Changing a minibinder against a Malassezia DUF6924 protein

The target is a DUF6924 domain-containing protein from Malassezia, or possibly one domain of it: MPVSLWVWDAGVDRATLQKRIEDSDYVHELVSGEEDSVEASITELIQPVPTEAGLPTTVAAAETYVQQNDKKWSPRVLVVADERTAKGDGTVLVVEVKTHNTLRVVPGSLLELVARVDAEQTSLQQFRELCGSDVYDAGQ

The starting minibinder is: MIDIEEHLELFKISESQLERIIAYEAKFFGIDEETLLSIAENYFKENPEEVYEKLSEYPSAILGLILLIGALASYAKKNQ

Every structure and every shift in binding described here is a computed prediction, with no measurement to confirm it.

1. We begin with Q17E and F29A, both in the binder's second helix, and this mutant is predicted to bind far more weakly. Gln17 hydrogen-bonds to the backbone of target Leu30, whereas glutamate only grazes target Val31 and Glu34, perhaps repelled by the latter. Alanine loses Phe29's contact with target Gln121, and binder Tyr24 no longer rests against target Glu112.

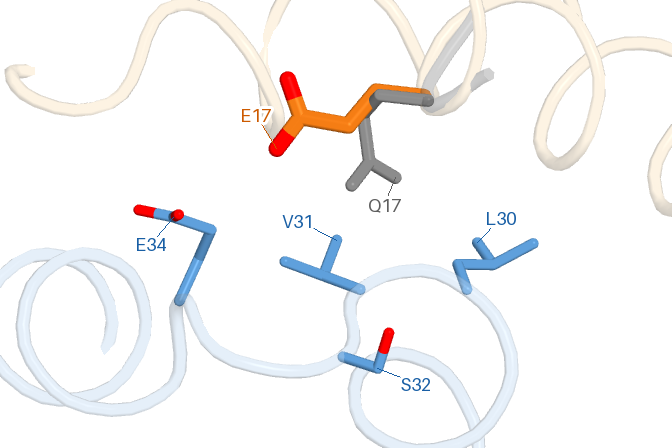
Q17E near target Leu30 and Glu34, with the old side chain gray, the new one orange and target residues blue. In every panel, a dashed line is a polar contact in that particular model; a bond that most other predictions lack is treated as absent in the text.

2. Next come A71S and S74A in the fifth helix, and predicted binding is improved. Both original residues only brush target Gln121. Now the Ser71 hydroxyl hydrogen-bonds to it and the Ala74 methyl sits against it, which plausibly outweighs the packing lost by binder Phe29 and Leu67. This mutant becomes the parent.

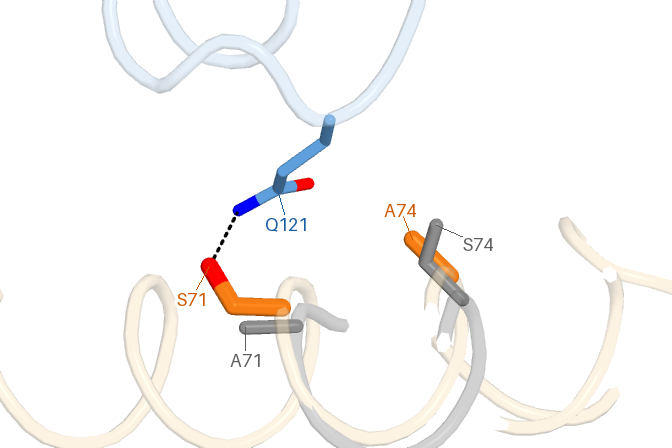
A71S and S74A beside target Gln121.

3. With I66M and G70H, the binder is predicted to bind much worse, and it has no reliable placement on the target. In the parent, Ile66 lies against target Tyr26 and Leu30, and Gly70 skims target Gln121. There may be no room for a side chain at 70, though methionine could also contribute.

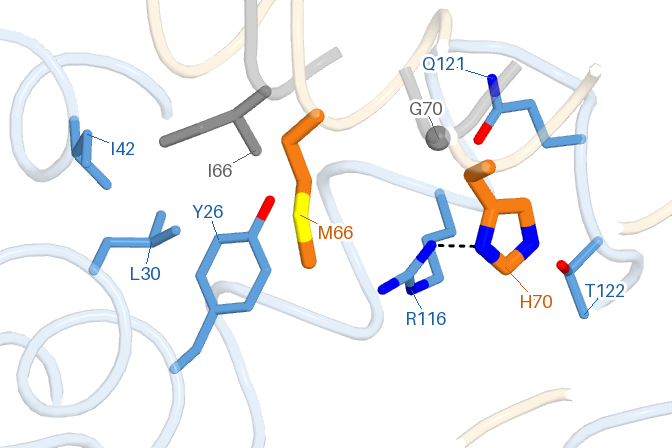
I66M and G70H with target Tyr26, Leu30 and Gln121.

4. R20K together with G70E sharply reduces predicted binding, again leaving the position of the binder uncertain. Arg20 has only glancing contacts with the target from Glu29 to Ser32, and lysine keeps its charge. Suspicion therefore falls on replacing the glycine.

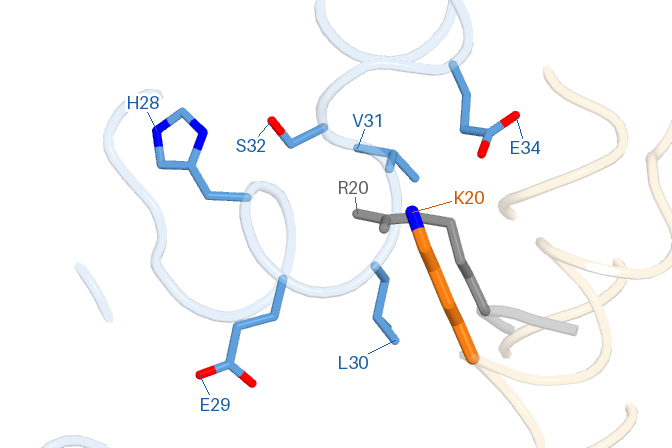
R20K near target Glu29, Leu30, Val31 and Ser32.

5. The mutant carrying Q17K and P59K is predicted to bind more tightly. In this parent Gln17 merely grazes target Glu35, but lysine hydrogen-bonds to the backbone of target Leu30 and Ser32. In the loop before the fifth helix, replacing Pro59 frees a backbone NH, and Lys59 makes a backbone hydrogen bond with target Glu44. Added positive charge may also suit these acidic patches. We carry both changes forward.

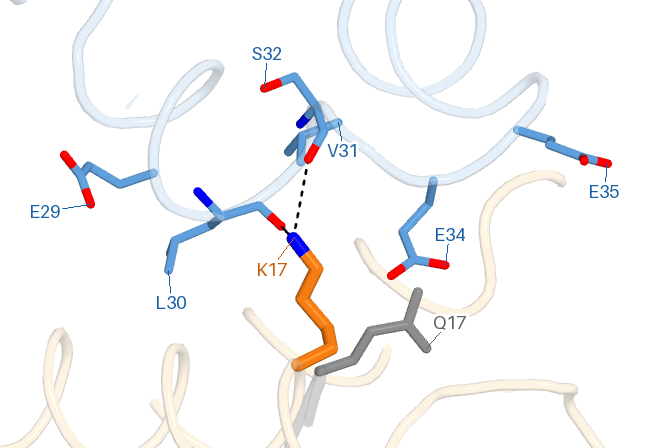
Q17K beside target Leu30, Ser32 and Glu35.

6. For I62L and L67M, predicted binding is essentially unchanged. Position 62 trades contact with target Glu34 for Val31. Met67 reaches target Ala115 and keeps Leu67's backbone hydrogen bond to target Gln121. The extra packing brings no evident gain, and the parent stays.

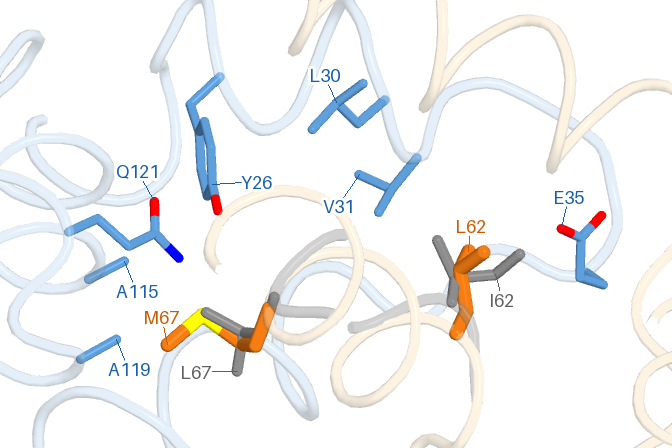
L67M and I62L with target Val31, Ala115 and Gln121.

7. Y24F with F29P is predicted to bind far worse, and no dependable complex emerges. Tyr24 nestles among target Tyr26, Glu29, Leu30 and Glu112, hydrogen-bonding to the last, and phenylalanine lacks the hydroxyl for that bond. Phe29 makes little contact, but proline could disrupt the helix.

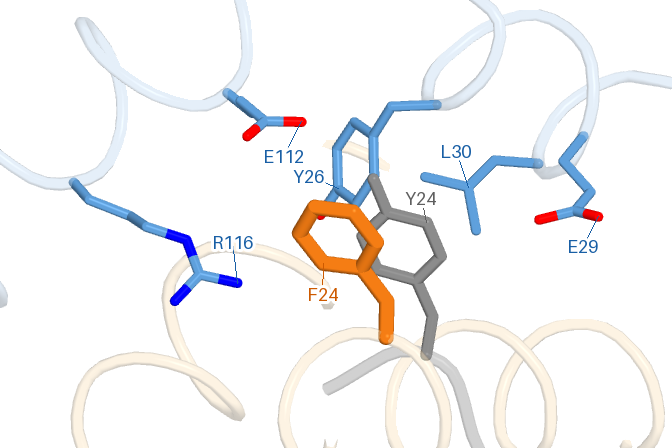
Y24F among target Tyr26, Glu29, Leu30 and Glu112.

8. When we make K17M and S71Y, predicted binding is greatly reduced. Methionine leans on target Glu34 but cannot replace lysine's hydrogen bonds to the target backbone. Tyrosine has a hydroxyl, yet it loses serine's bond to target Gln121, probably because that group sits too far out.

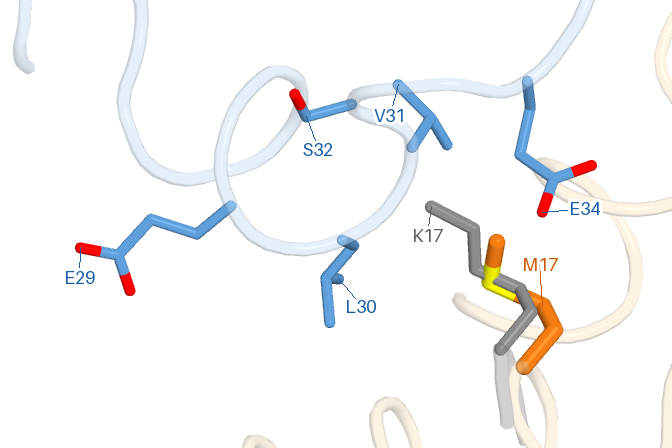
K17M near target Leu30, Ser32 and Glu34.

9. R20K and I66T leave predicted binding about the same. Lys20 remains peripheral, and threonine, branched like isoleucine, still rests on target Tyr26 and Leu30. Since R20K is tolerated here, G70E looks the likelier cause of the loss in mutant 4.

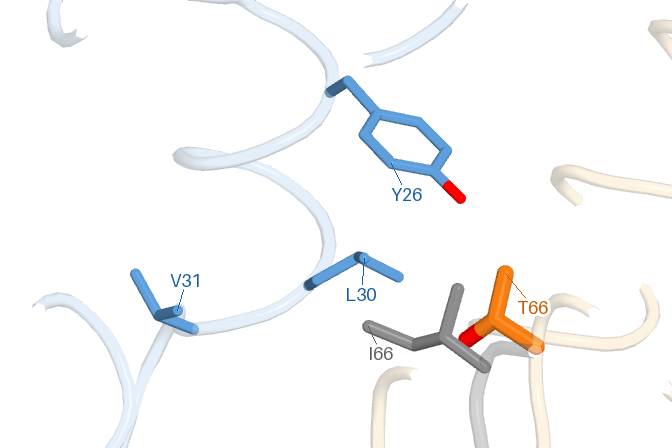
I66T beside target Tyr26, Leu30 and Val31.

10. Pairing R20M with F28T gives a mutant predicted to bind more weakly. Position 20 loses its charge and stays marginal. The Phe28 ring lies against target Arg116 and Phe127, a surface that threonine seems too small to cover. Binder Phe29 settles against that arginine, apparently without making up the difference.

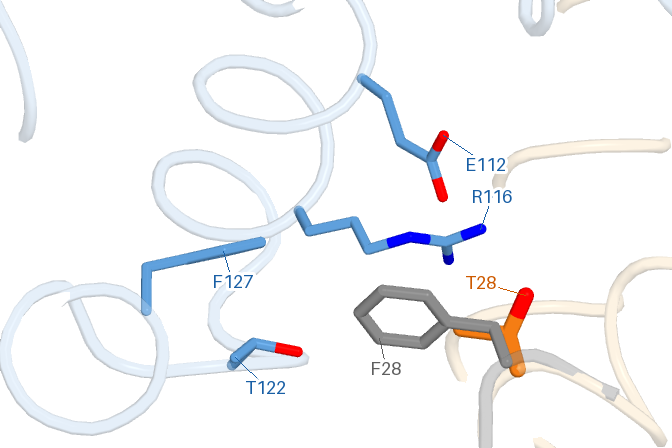
F28T near target Glu112, Arg116 and Phe127.

11. With Y58S and K78R, the binder is predicted to bind better. In the loop, Tyr58 only presses against target Glu44, whereas serine hydrogen-bonds to it. Near the end of the fifth helix, Lys78 has no lasting contact, but arginine, with its several donors, bonds to the backbone of target Glu120 and Gln121. Either change could supply the gain, and both enter the parent.

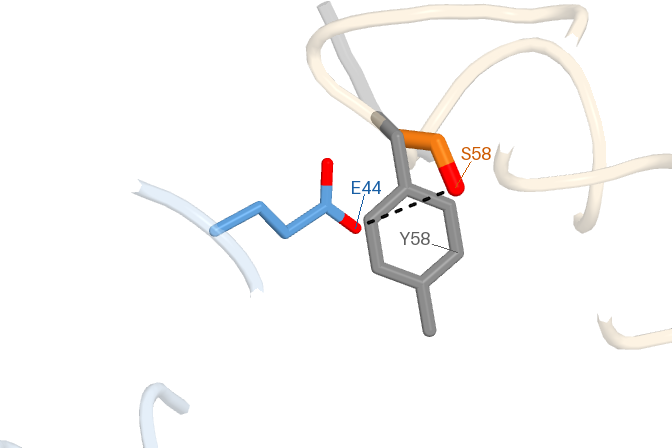
Y58S beside target Glu44.

12. Predicted binding falls steeply with K17W and K59I. Tryptophan covers target Leu30, Val31 and Glu35 but gives up lysine's hydrogen bonds. Ile59 meets target Ser41 and loses the bond to target Glu44, while binder Ser58 loses its bond too and binder Leu63 loses some packing. Hydrophobic bulk seems a poor substitute for these polar contacts.

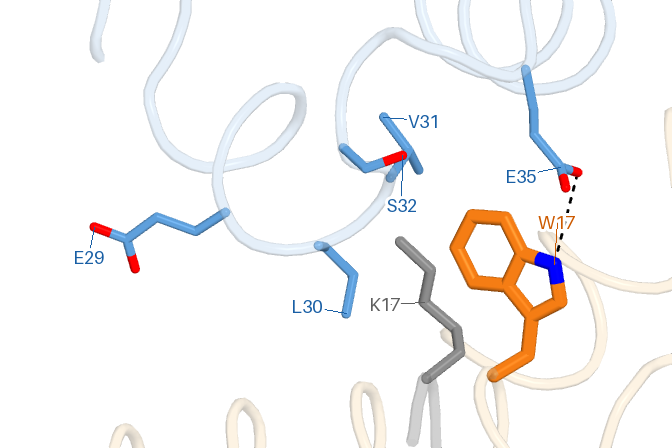
K17W near target Leu30, Val31, Ser32 and Glu35.

13. R20K plus L67I is predicted to bind about as well as the parent. Position 20 still just skims target Glu29 and Leu30. Ile67 preserves the hydrogen bond to target Gln121, which makes sense for a bond formed by the binder's backbone.

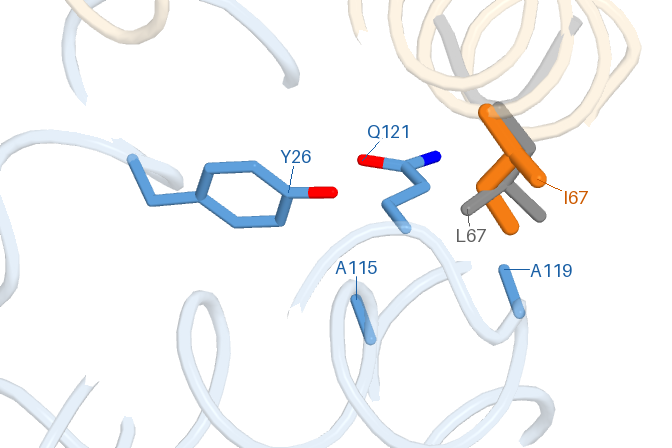
L67I near target Ala115, Ala119 and Gln121.

14. Now take F29N and S71H, for which predicted binding is reduced. Position 29 has only faint contacts before and after. Histidine, though polar, fails to reproduce serine's hydrogen bond to target Gln121, suggesting that length matters here. Binder Lys17 also stops resting against target Leu30.

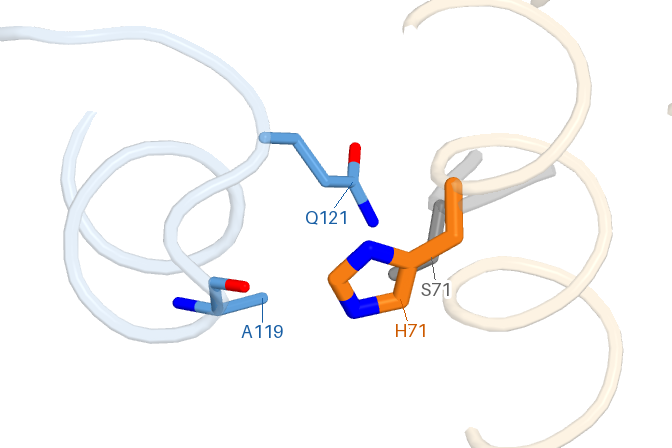
S71H beside target Ala119 and Gln121.

15. Y24F combined with L67R is predicted to bind worse. Phenylalanine keeps all of tyrosine's packing but loses the hydrogen bond to target Glu112. Arg67 retains its backbone bond and adds a salt bridge to target Asp118, so the missing hydroxyl is the likelier cost. The complex holds together this time, which points toward proline as the main trouble in mutant 7.

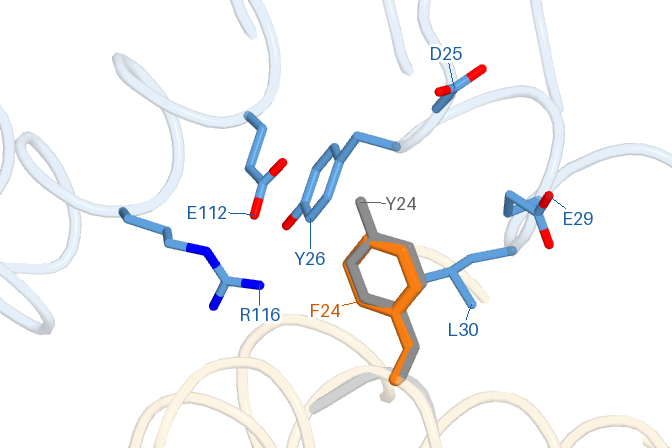
Y24F with target Tyr26, Glu29, Leu30 and Glu112.

16. I62N and L67I make no real difference to predicted binding. Ile62 only brushes target Leu30 and Val31 in this parent, and asparagine does much the same. Ile67 again keeps the bond to target Gln121. Binder Lys17 gains a bond to the backbone of target Glu29, without apparent benefit.

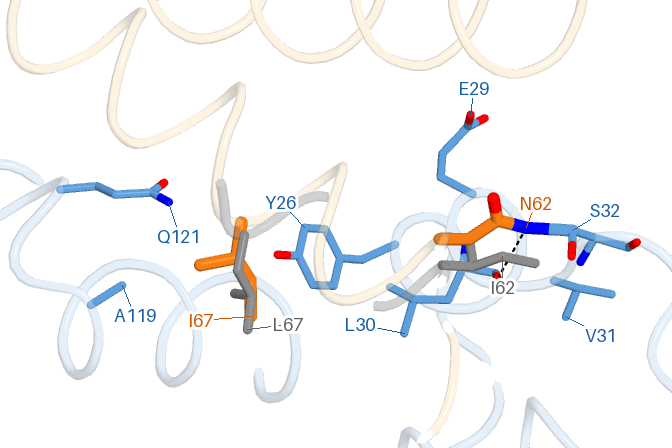
I62N and L67I with target Leu30, Val31 and Gln121.

17. The Y24R and G70E mutant is predicted to bind much more weakly, with no trustworthy binding arrangement. Arginine removes the ring that fits against target Tyr26 and Leu30, and glutamate may crowd target Gln121, which Gly70 just reaches. Either could be responsible.

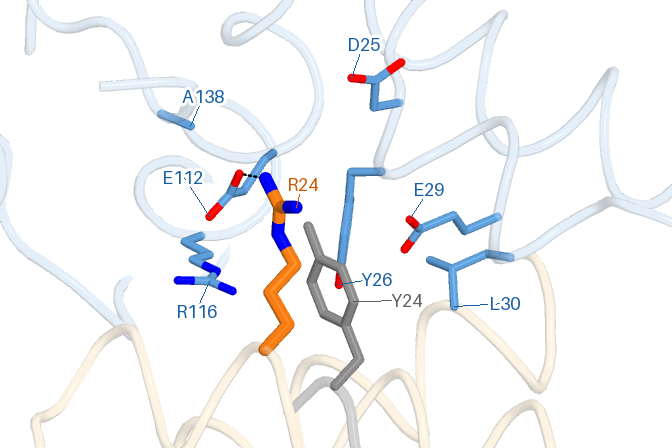
Y24R among target Tyr26, Glu29, Leu30 and Glu112.

18. After E53K, in the fourth helix, and L68I, in the fifth, predicted binding is about unchanged. Neither position has sustained contact with the target, before or after. Added positive charge away from the interface seems to offer little.

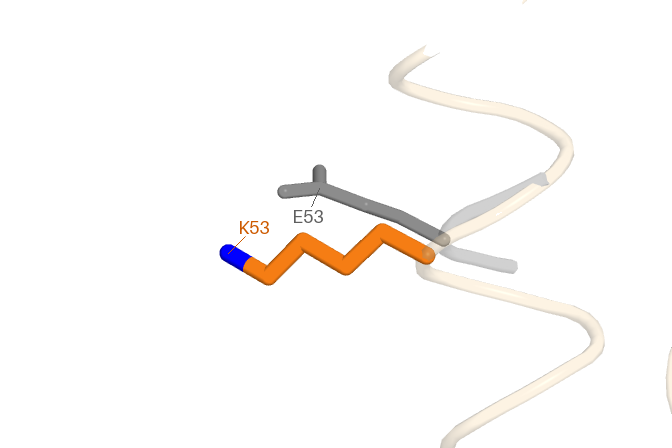
E53K, with no target residue near enough to be drawn.

19. L63S with S71A greatly reduces predicted binding. Leu63 fits against target Ser41, Glu44 and Leu45, and the shorter serine loses all three. Ala71 cannot hydrogen-bond to target Gln121, and binder Ser58 lets go of target Glu44. A new salt bridge from binder Lys17 to target Glu34 does not appear to compensate.

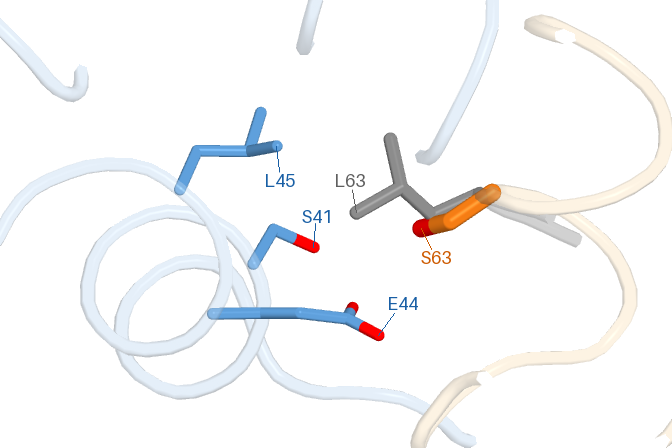
L63S near target Ser41, Glu44 and Leu45.

The best design is mutant 11, which carries Q17K, Y58S, P59K, A71S, S74A and K78R. It has a confidently modelled interface and is predicted to bind far more tightly than the starting binder.

Its sequence is: MIDIEEHLELFKISESKLERIIAYEAKFFGIDEETLLSIAENYFKENPEEVYEKLSESKSAILGLILLIGSLAAYAKRNQ

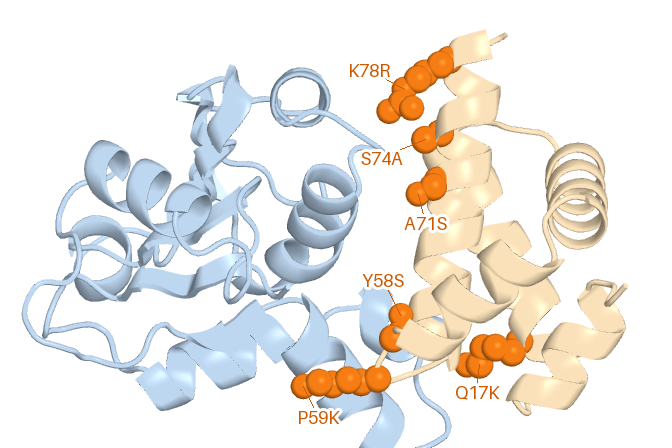
The final complex, with the target pale blue, the binder pale orange and side chains that differ from the start as orange spheres.

So what does this target want? Every change came in a pair, so individual roles are inferences. On the binder's second helix, the predictions favor lysine at 17, bonding to the backbone of target Leu30 and Ser32, and tyrosine at 24, offering both a ring and a hydroxyl to target Glu112. They favor an aromatic ring at 28 against target Arg116 and Phe127. Binder Glu25, never varied, forms a salt bridge with that arginine.

Around target Glu44, the predictions favor hydrogen bonds from binder Ser58 and the Lys59 backbone, with a hydrophobic leucine at 63 alongside. A branched side chain at 66 serves against target Tyr26 and Leu30. Around target Gln121, they favor the backbone bond from binder 67, a short hydroxyl at 71, alanine at 74 and arginine at 78. Binder positions 20, 62 and 67 tolerate some substitution.

The predictions argue against acidic or hydrophobic residues at binder 17, shrinking 28 or 63, putting proline at 29, and replacing Ser71 with a ring or alanine. They also favor keeping Gly70, since every mutant with a side chain there loses a reliable fit to the target.